Biochemist: A helix on this target carries a phenylalanine that several nanobody side chains gather around. The target is a DUF4170 domain-containing protein from Alphaproteobacteria: MINGIQEEQVLYLVFGGELENITQKKMRNPDDIDVVGIFSSYSNAYDVWKEKSQQMVDNALMRYFVVDISRFPHYELGKE

The starting nanobody is: EVQLVESGGGLVKPGGSLRLSCAASGFTDPVLLMAWFRQAPGKEREFVSAIILNGGTYYADSVKGRFTISRDNAKNSLYLQMNSLRAEDTAVYYCAALTADKYGTFSSYWGQGTLVTVSS

Predicted structure:
């Protein structure tokens, strides 16, 4: 019996984009947002987030995020 | 104004098939993904399937291999092909979309739902 599988399905979205500047949580161009994928495990989402972040380490404005979308909530950048 | 309108629900016998459609209109911001959720009587709404901007598709374990999500960008429409239907697939199915504006604010939109009943 798999505990917890019928109680709540948890989904994580990994996405990213270029911010307008280092201090702002505002996308430079929302048409260029990189939607990487949806994952059922935080560990898998974290690994993908880390890989993407490392690929963009030389661009301080590129930021990637992991967001819980299980209930499809309203989300603002900078909430983690 | 954003509108998501589902259609294609109905009564079907176990083992049967249905194709759900979702006509979308009115988006003024980029659509990051579109998805199907369902809600059975007495249960919370649960994820069924999603298709993201780059075309990647995702499925709940309970429907994987039986359901197929697709999108027609020219018609701005989302589809769910449901095969090998079971009684436990009975639910109201909702089309949903996630958008982002130029300020990085995400918004979610939901249709009114279409009822799928799987019964002898």
């Amino acid at each position: 019996m798999i505990n917890g599988i019928q109680e709540e399905q948890v989904l994580y979205l990994v996405f990213g984009g270029e911010l307008e500047n280092i201090t702002q949580k505002k996308m430079r161009n929302p048409d260029d947002i990189d939607v990487v994928g949806i994952f059922s495990s935080y560990s898998n989402a974290y690994d993908v987030w880390k890989e993407k972040s490392q690929q963009m380490v030389d661009n301080a404005l590129m930021r990637y995020f992991v967001v819980d979308i299980s209930r499809f909530p309203h989300y603002e950048l900078g909430k983690e | 104004e954003v509108q998501l309108v589902e259609s294609g629900g109905g009564l079907v016998k176990p083992g049967g098939s249905l194709r759900l459609s979702c006509a979308a209109s009115g988006f003024t911001d980029p659509v990051l993904l579109m998805a199907w959720f369902r809600q059975a009587p007495g249960k919370e709404r649960e994820f069924v399937s999603a298709i993201i901007l780059n075309g990647g598709t995702y499925y709940a374990d309970s429907v994987k291999g039986r359901f197929t999500i697709s999108r027609d960008n020219a018609k701005n429409s989302l589809y769910l092909q449901m095969n090998s239907l079971r009684a436990e697939d009975t639910a109201v199915y909702y089309c949903a979309a996630l958008t982002a504006d130029k300020y990085g604010t995400f918004s979610s939109y939901w249709g009114q739902g279409t009822l799928v009943t799987v019964s002898s």

Structural biologist: That is target F72, numbering each chain sequentially rather than by an antibody scheme. The binder's CDR2 loop meets a strand at target V35, G37 and I38. Every structure and outcome here comes from prediction, with no affinity measured.

Biochemist: I need a binder at least as good as the parent sequence, meaning the best so far. Does T105Q clear that bar?

Structural biologist: Yes, it is predicted to match it. Neither threonine nor glutamine at this CDR3 position holds a steady target contact. In a tie, the parent sequence stays.

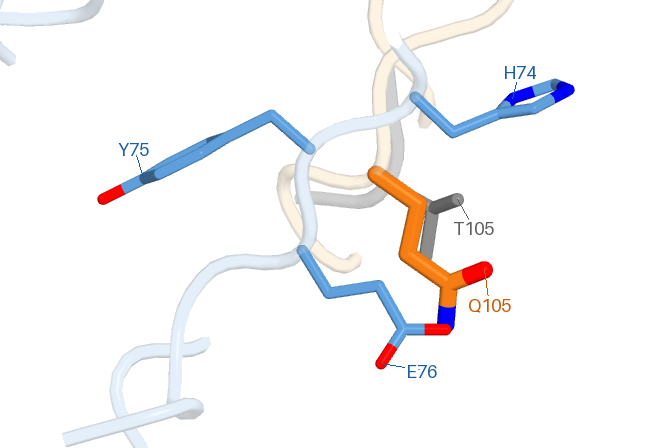
T105Q is shown with the old side chain gray, the new one orange, and target H74, Y75 and E76 blue. Dashes in these pictures mark polar contacts in a single prediction; the text counts only contacts that most of the models share.

Biochemist: How does the F106Y variant compare in affinity?

Structural biologist: It is modelled as a close match. Both CDR3 rings rest on target F15, and tyrosine also reaches V67, without evident benefit.

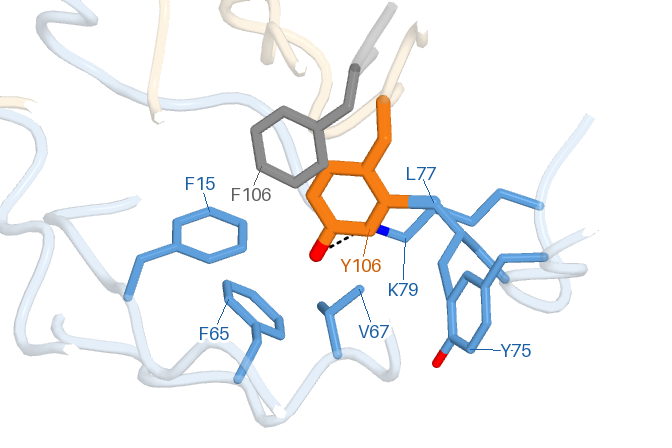
F106Y is shown with target residues including F15, F65 and V67.

Biochemist: Would one anticipate weaker binding from G104K?

Structural biologist: No, comparable binding is expected. This CDR3 glycine has no steady contact, and lysine only grazes target F65. Elsewhere, some packing is gained and some lost, and binder E44 loses its salt bridge to target R71.

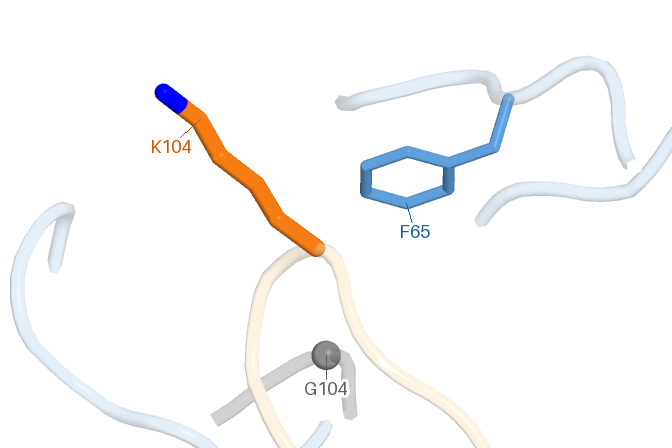
G104K is shown with target F65, the old binder laid onto the new pose.

Biochemist: Does T105R hold level with the parent sequence?

Structural biologist: Yes, in the prediction it does. Arginine, like threonine and glutamine, finds no lasting partner on the target.

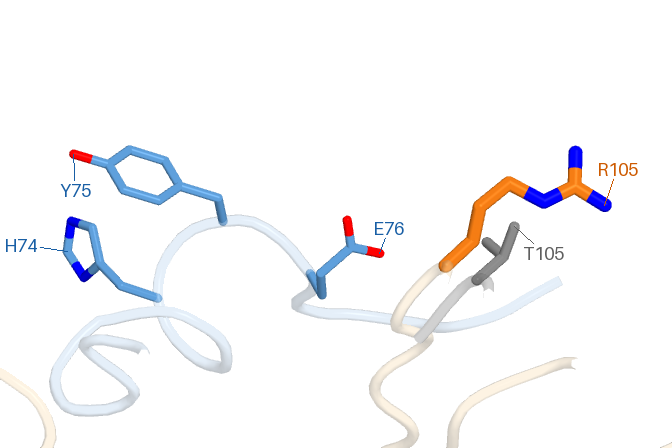
T105R is shown with target H74, Y75 and E76.

Biochemist: Where does L53R stand against the parent sequence?

Structural biologist: It is predicted to outperform it. Leucine in CDR2 leans on target V35. Arginine keeps that contact and adds hydrogen bonds to the target backbone at D31 and I33. Its long stem probably stands in for leucine while its tip reaches carbonyl oxygens. R53 is carried forward.

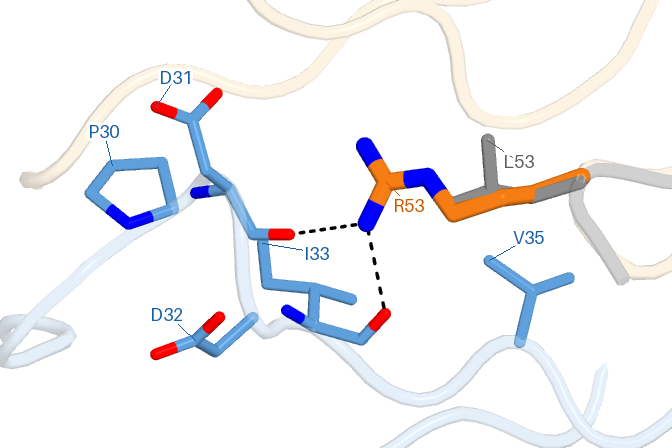
L53R is shown with target D31, D32, I33 and V35.

Biochemist: Should I expect Y58L to bind less well than this new parent sequence?

Structural biologist: No, better binding is expected. This CDR2 tyrosine lies against target G37 and I38 and hydrogen-bonds to the I38 backbone. Leucine gives up that bond and settles against I38 and F39. Meanwhile, binder I52 reaches target G37, and binder N54 bonds to the backbone of target V35, so the smaller side chain may let the loop sit closer. L58 is kept.

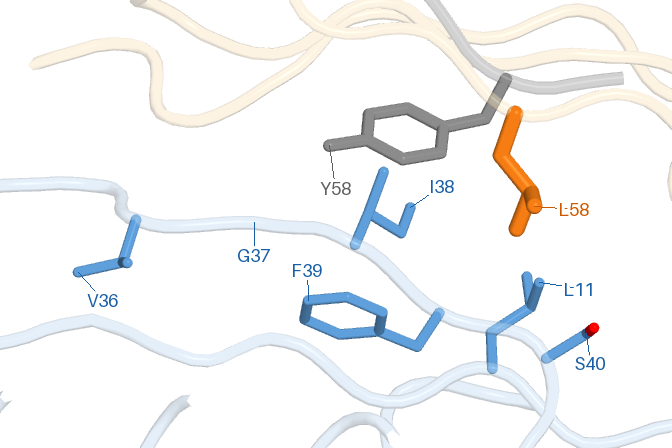
Y58L is shown with target G37, I38, F39 and S40.

Biochemist: Is A100F at least as good as the parent sequence?

Structural biologist: Yes, it is a computed tie. Alanine in CDR3 just brushes target I33, whereas phenylalanine covers F15, M27 and I33. However, binder K102 loses contacts, including its backbone hydrogen bond with target M27, which may offset the gain.

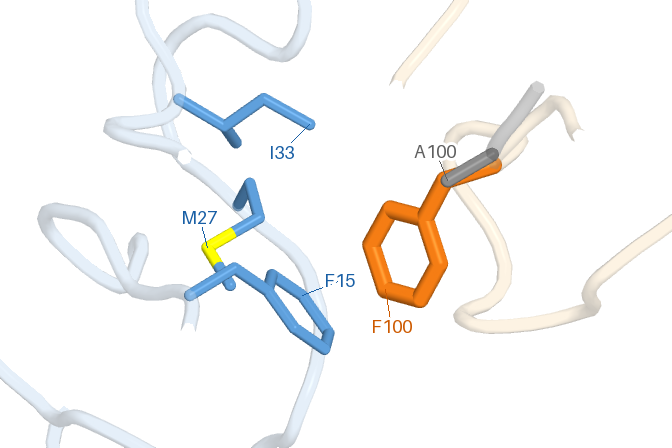
A100F is shown with target F15, M27 and I33.

Biochemist: How does S108T compare?

Structural biologist: Its predicted affinity is much the same. Both CDR3 residues touch target F72, but threonine loses serine's hydrogen bond to that residue's backbone. The bond seems dispensable.

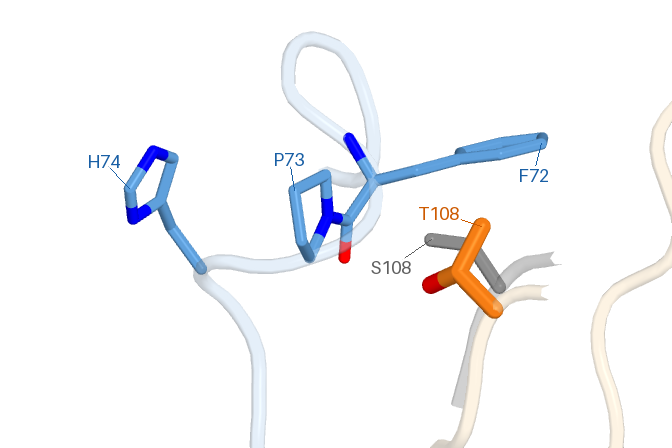
S108T is shown with target F72, P73 and H74.

Biochemist: Would one anticipate weaker binding from I52L?

Structural biologist: Yes, weaker binding is predicted, so I52 stays. Both isomers touch target V35, G37 and I38, so the contacts don't explain the drop. Perhaps isoleucine's branch near the backbone fits this strand better.

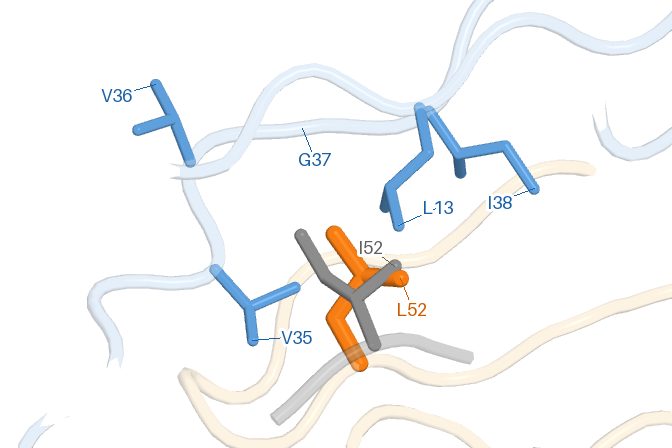
I52L is shown with target V35, G37 and I38.

Biochemist: Does Y103F meet the standard of the parent sequence?

Structural biologist: Yes, it is modelled as about equal. Either CDR3 ring lies against target K26, suggesting that the hydroxyl contributes little.

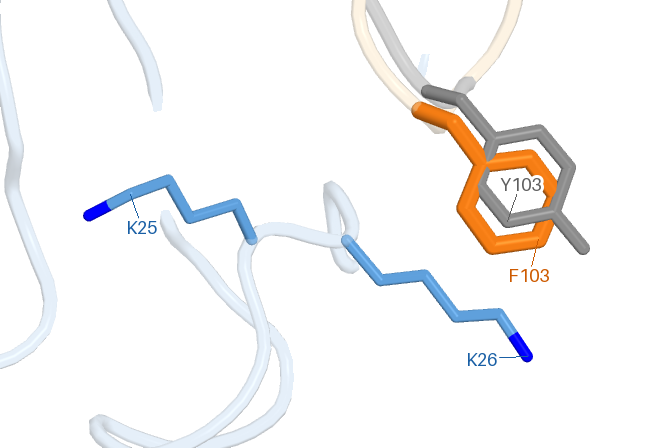
Y103F is shown with target K25 and K26.

Biochemist: I would like to know how the L58K variant compares.

Structural biologist: It is predicted to fall short, so L58 stays. Lysine keeps target I38 and hydrogen-bonds to S40, but loses F39. The contacts that binder I52, N54 and L98 gained with leucine also vanish. With leucine ahead of both tyrosine and lysine, this spot appears to prefer a compact, nonpolar side chain.

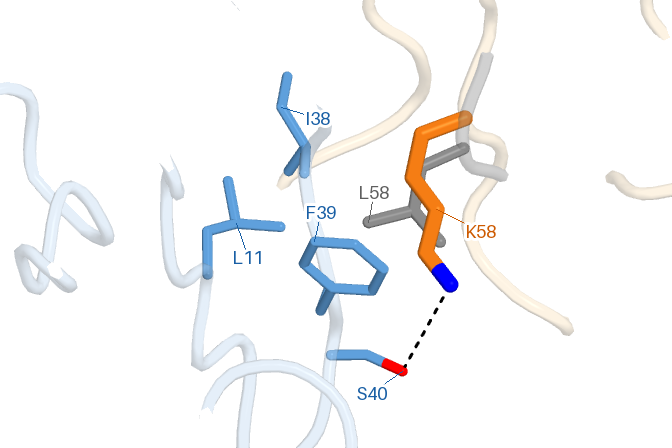
L58K is shown with target L11, I38, F39 and S40.

Biochemist: Is L32M likely to bind less well?

Structural biologist: No, similar binding is expected. Leucine in CDR1 touches target L13 and V35. Flexible methionine adds F15 and I33, but the wider reach brings no clear advantage.

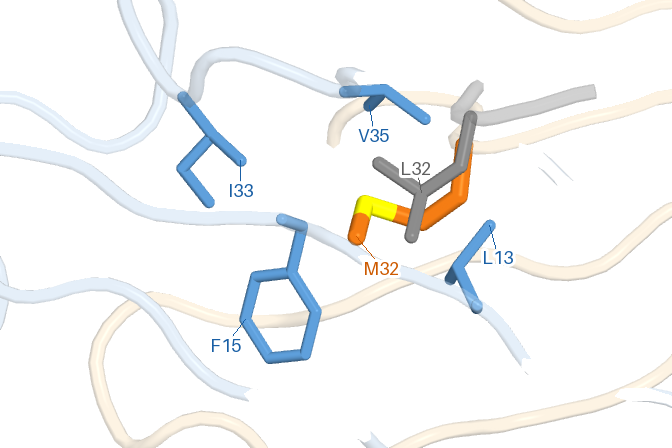
L32M is shown with target L13, F15, I33 and V35.

Biochemist: Does I52R clear the bar?

Structural biologist: No, it is predicted to fall far short and is dropped. The binder cannot be placed reliably, so there are no new contacts to interpret. Plausibly, a long, charged side chain is hard to accommodate where isoleucine meets the nonpolar surface of target V35, G37 and I38.

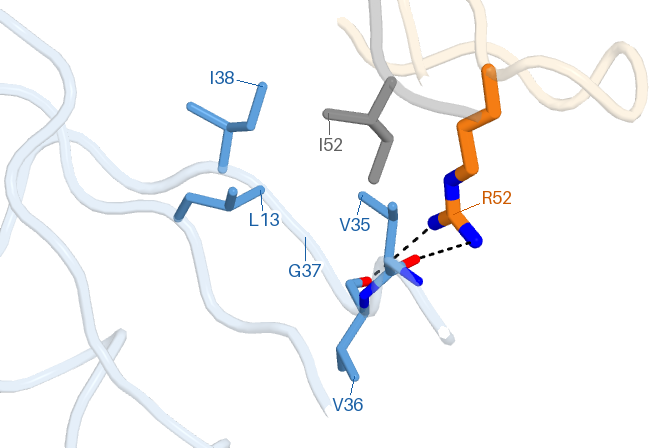
I52R is shown with target V35, G37 and I38.

Biochemist: How does G104L measure up to the parent sequence?

Structural biologist: It comes out ahead in the prediction. Where glycine has no steady contact, leucine nestles against target F15, M27 and F65. Lysine gave no gain here on an earlier parent sequence, so covering this greasy patch probably matters more than simply adding a side chain. L104 is carried forward.

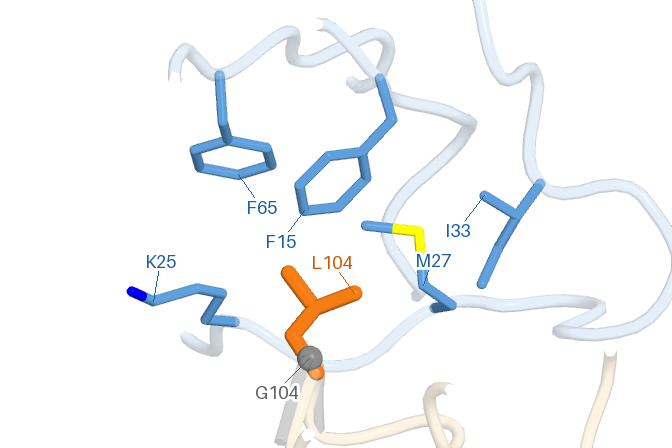
G104L is shown with target F15, M27 and F65.

Biochemist: Would you expect T57V to weaken binding?

Structural biologist: No, the computed binding is comparable. This CDR2 threonine only skims target I38, and valine has no steady contact, so little seems to be at stake.

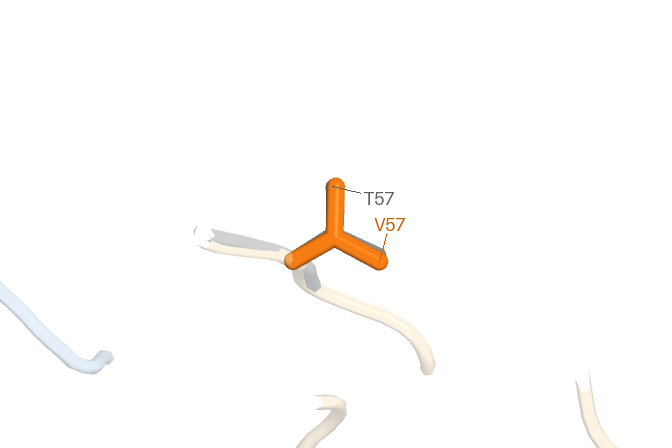
T57V is shown with no target residue close enough to draw.

Biochemist: Does L32F keep pace with the parent sequence?

Structural biologist: Yes, it is predicted to match it. Leucine now touches target L13, I33 and V35, and phenylalanine adds F15. As with methionine, the target seems to accept another hydrophobic shape without preferring it.

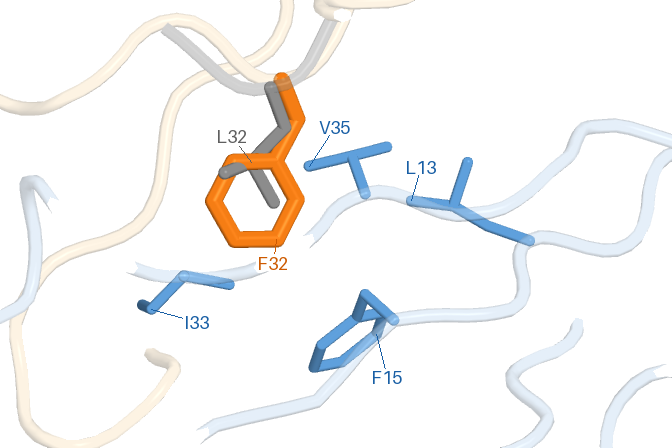
L32F is shown with target L13, F15, I33 and V35.

Biochemist: How does S108A compare in affinity?

Structural biologist: It is modelled as a close match. In this parent sequence, serine touches target F72 without a hydrogen bond. Alanine keeps that contact and adds Y75, again suggesting that the hydroxyl is unnecessary.

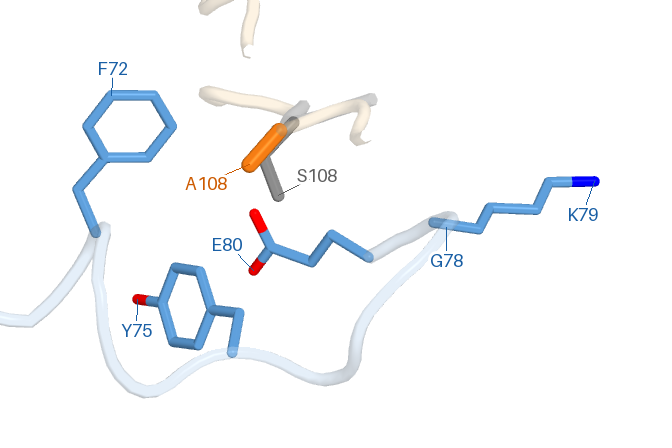
S108A is shown with target residues including F72 and Y75.

Biochemist: Which variant is best overall?

Structural biologist: L53R/Y58L/G104L, which has a confidently modelled interface and is predicted to be far better than the start. Its sequence is: EVQLVESGGGLVKPGGSLRLSCAASGFTDPVLLMAWFRQAPGKEREFVSAIIRNGGTLYADSVKGRFTISRDNAKNSLYLQMNSLRAEDTAVYYCAALTADKYLTFSSYWGQGTLVTVSS

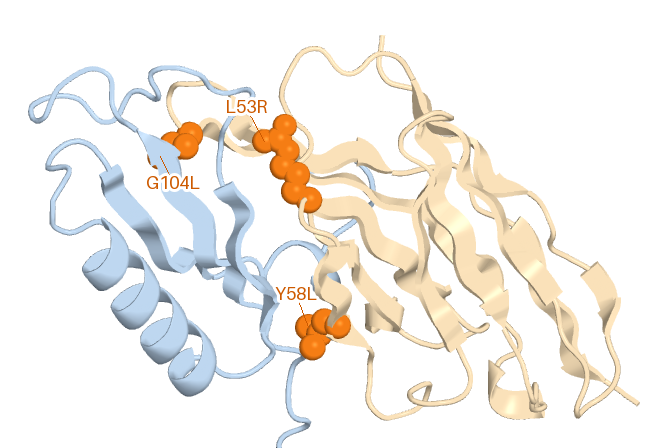
The whole complex is shown with the target pale blue, the binder pale orange and the L53R/Y58L/G104L side chains as orange spheres.

Biochemist: So what does this target want from a binder?

Structural biologist: The predictions favor well-fitted nonpolar side chains, backed by hydrogen bonds to the target backbone. In CDR2, that means isoleucine at 52 and leucine at 58 along the target strand from V35 to F39, with binder R53 and N54 supplying the hydrogen bonds. In CDR3, they favor leucine at 104 against target F15, M27 and F65. Binder L98, S108 and W110 surround target F72, though only position 108 is varied here.

The predictions tolerate several hydrophobic residues at binder position 32, phenylalanine or tyrosine at 103 and 106, and small residues at 108. Swaps at 57 and 105 change little, and extra contacts alone, as at 100, need not help. They argue against tyrosine or lysine at 58, against even the conservative leucine at 52, and most strongly against arginine at 52.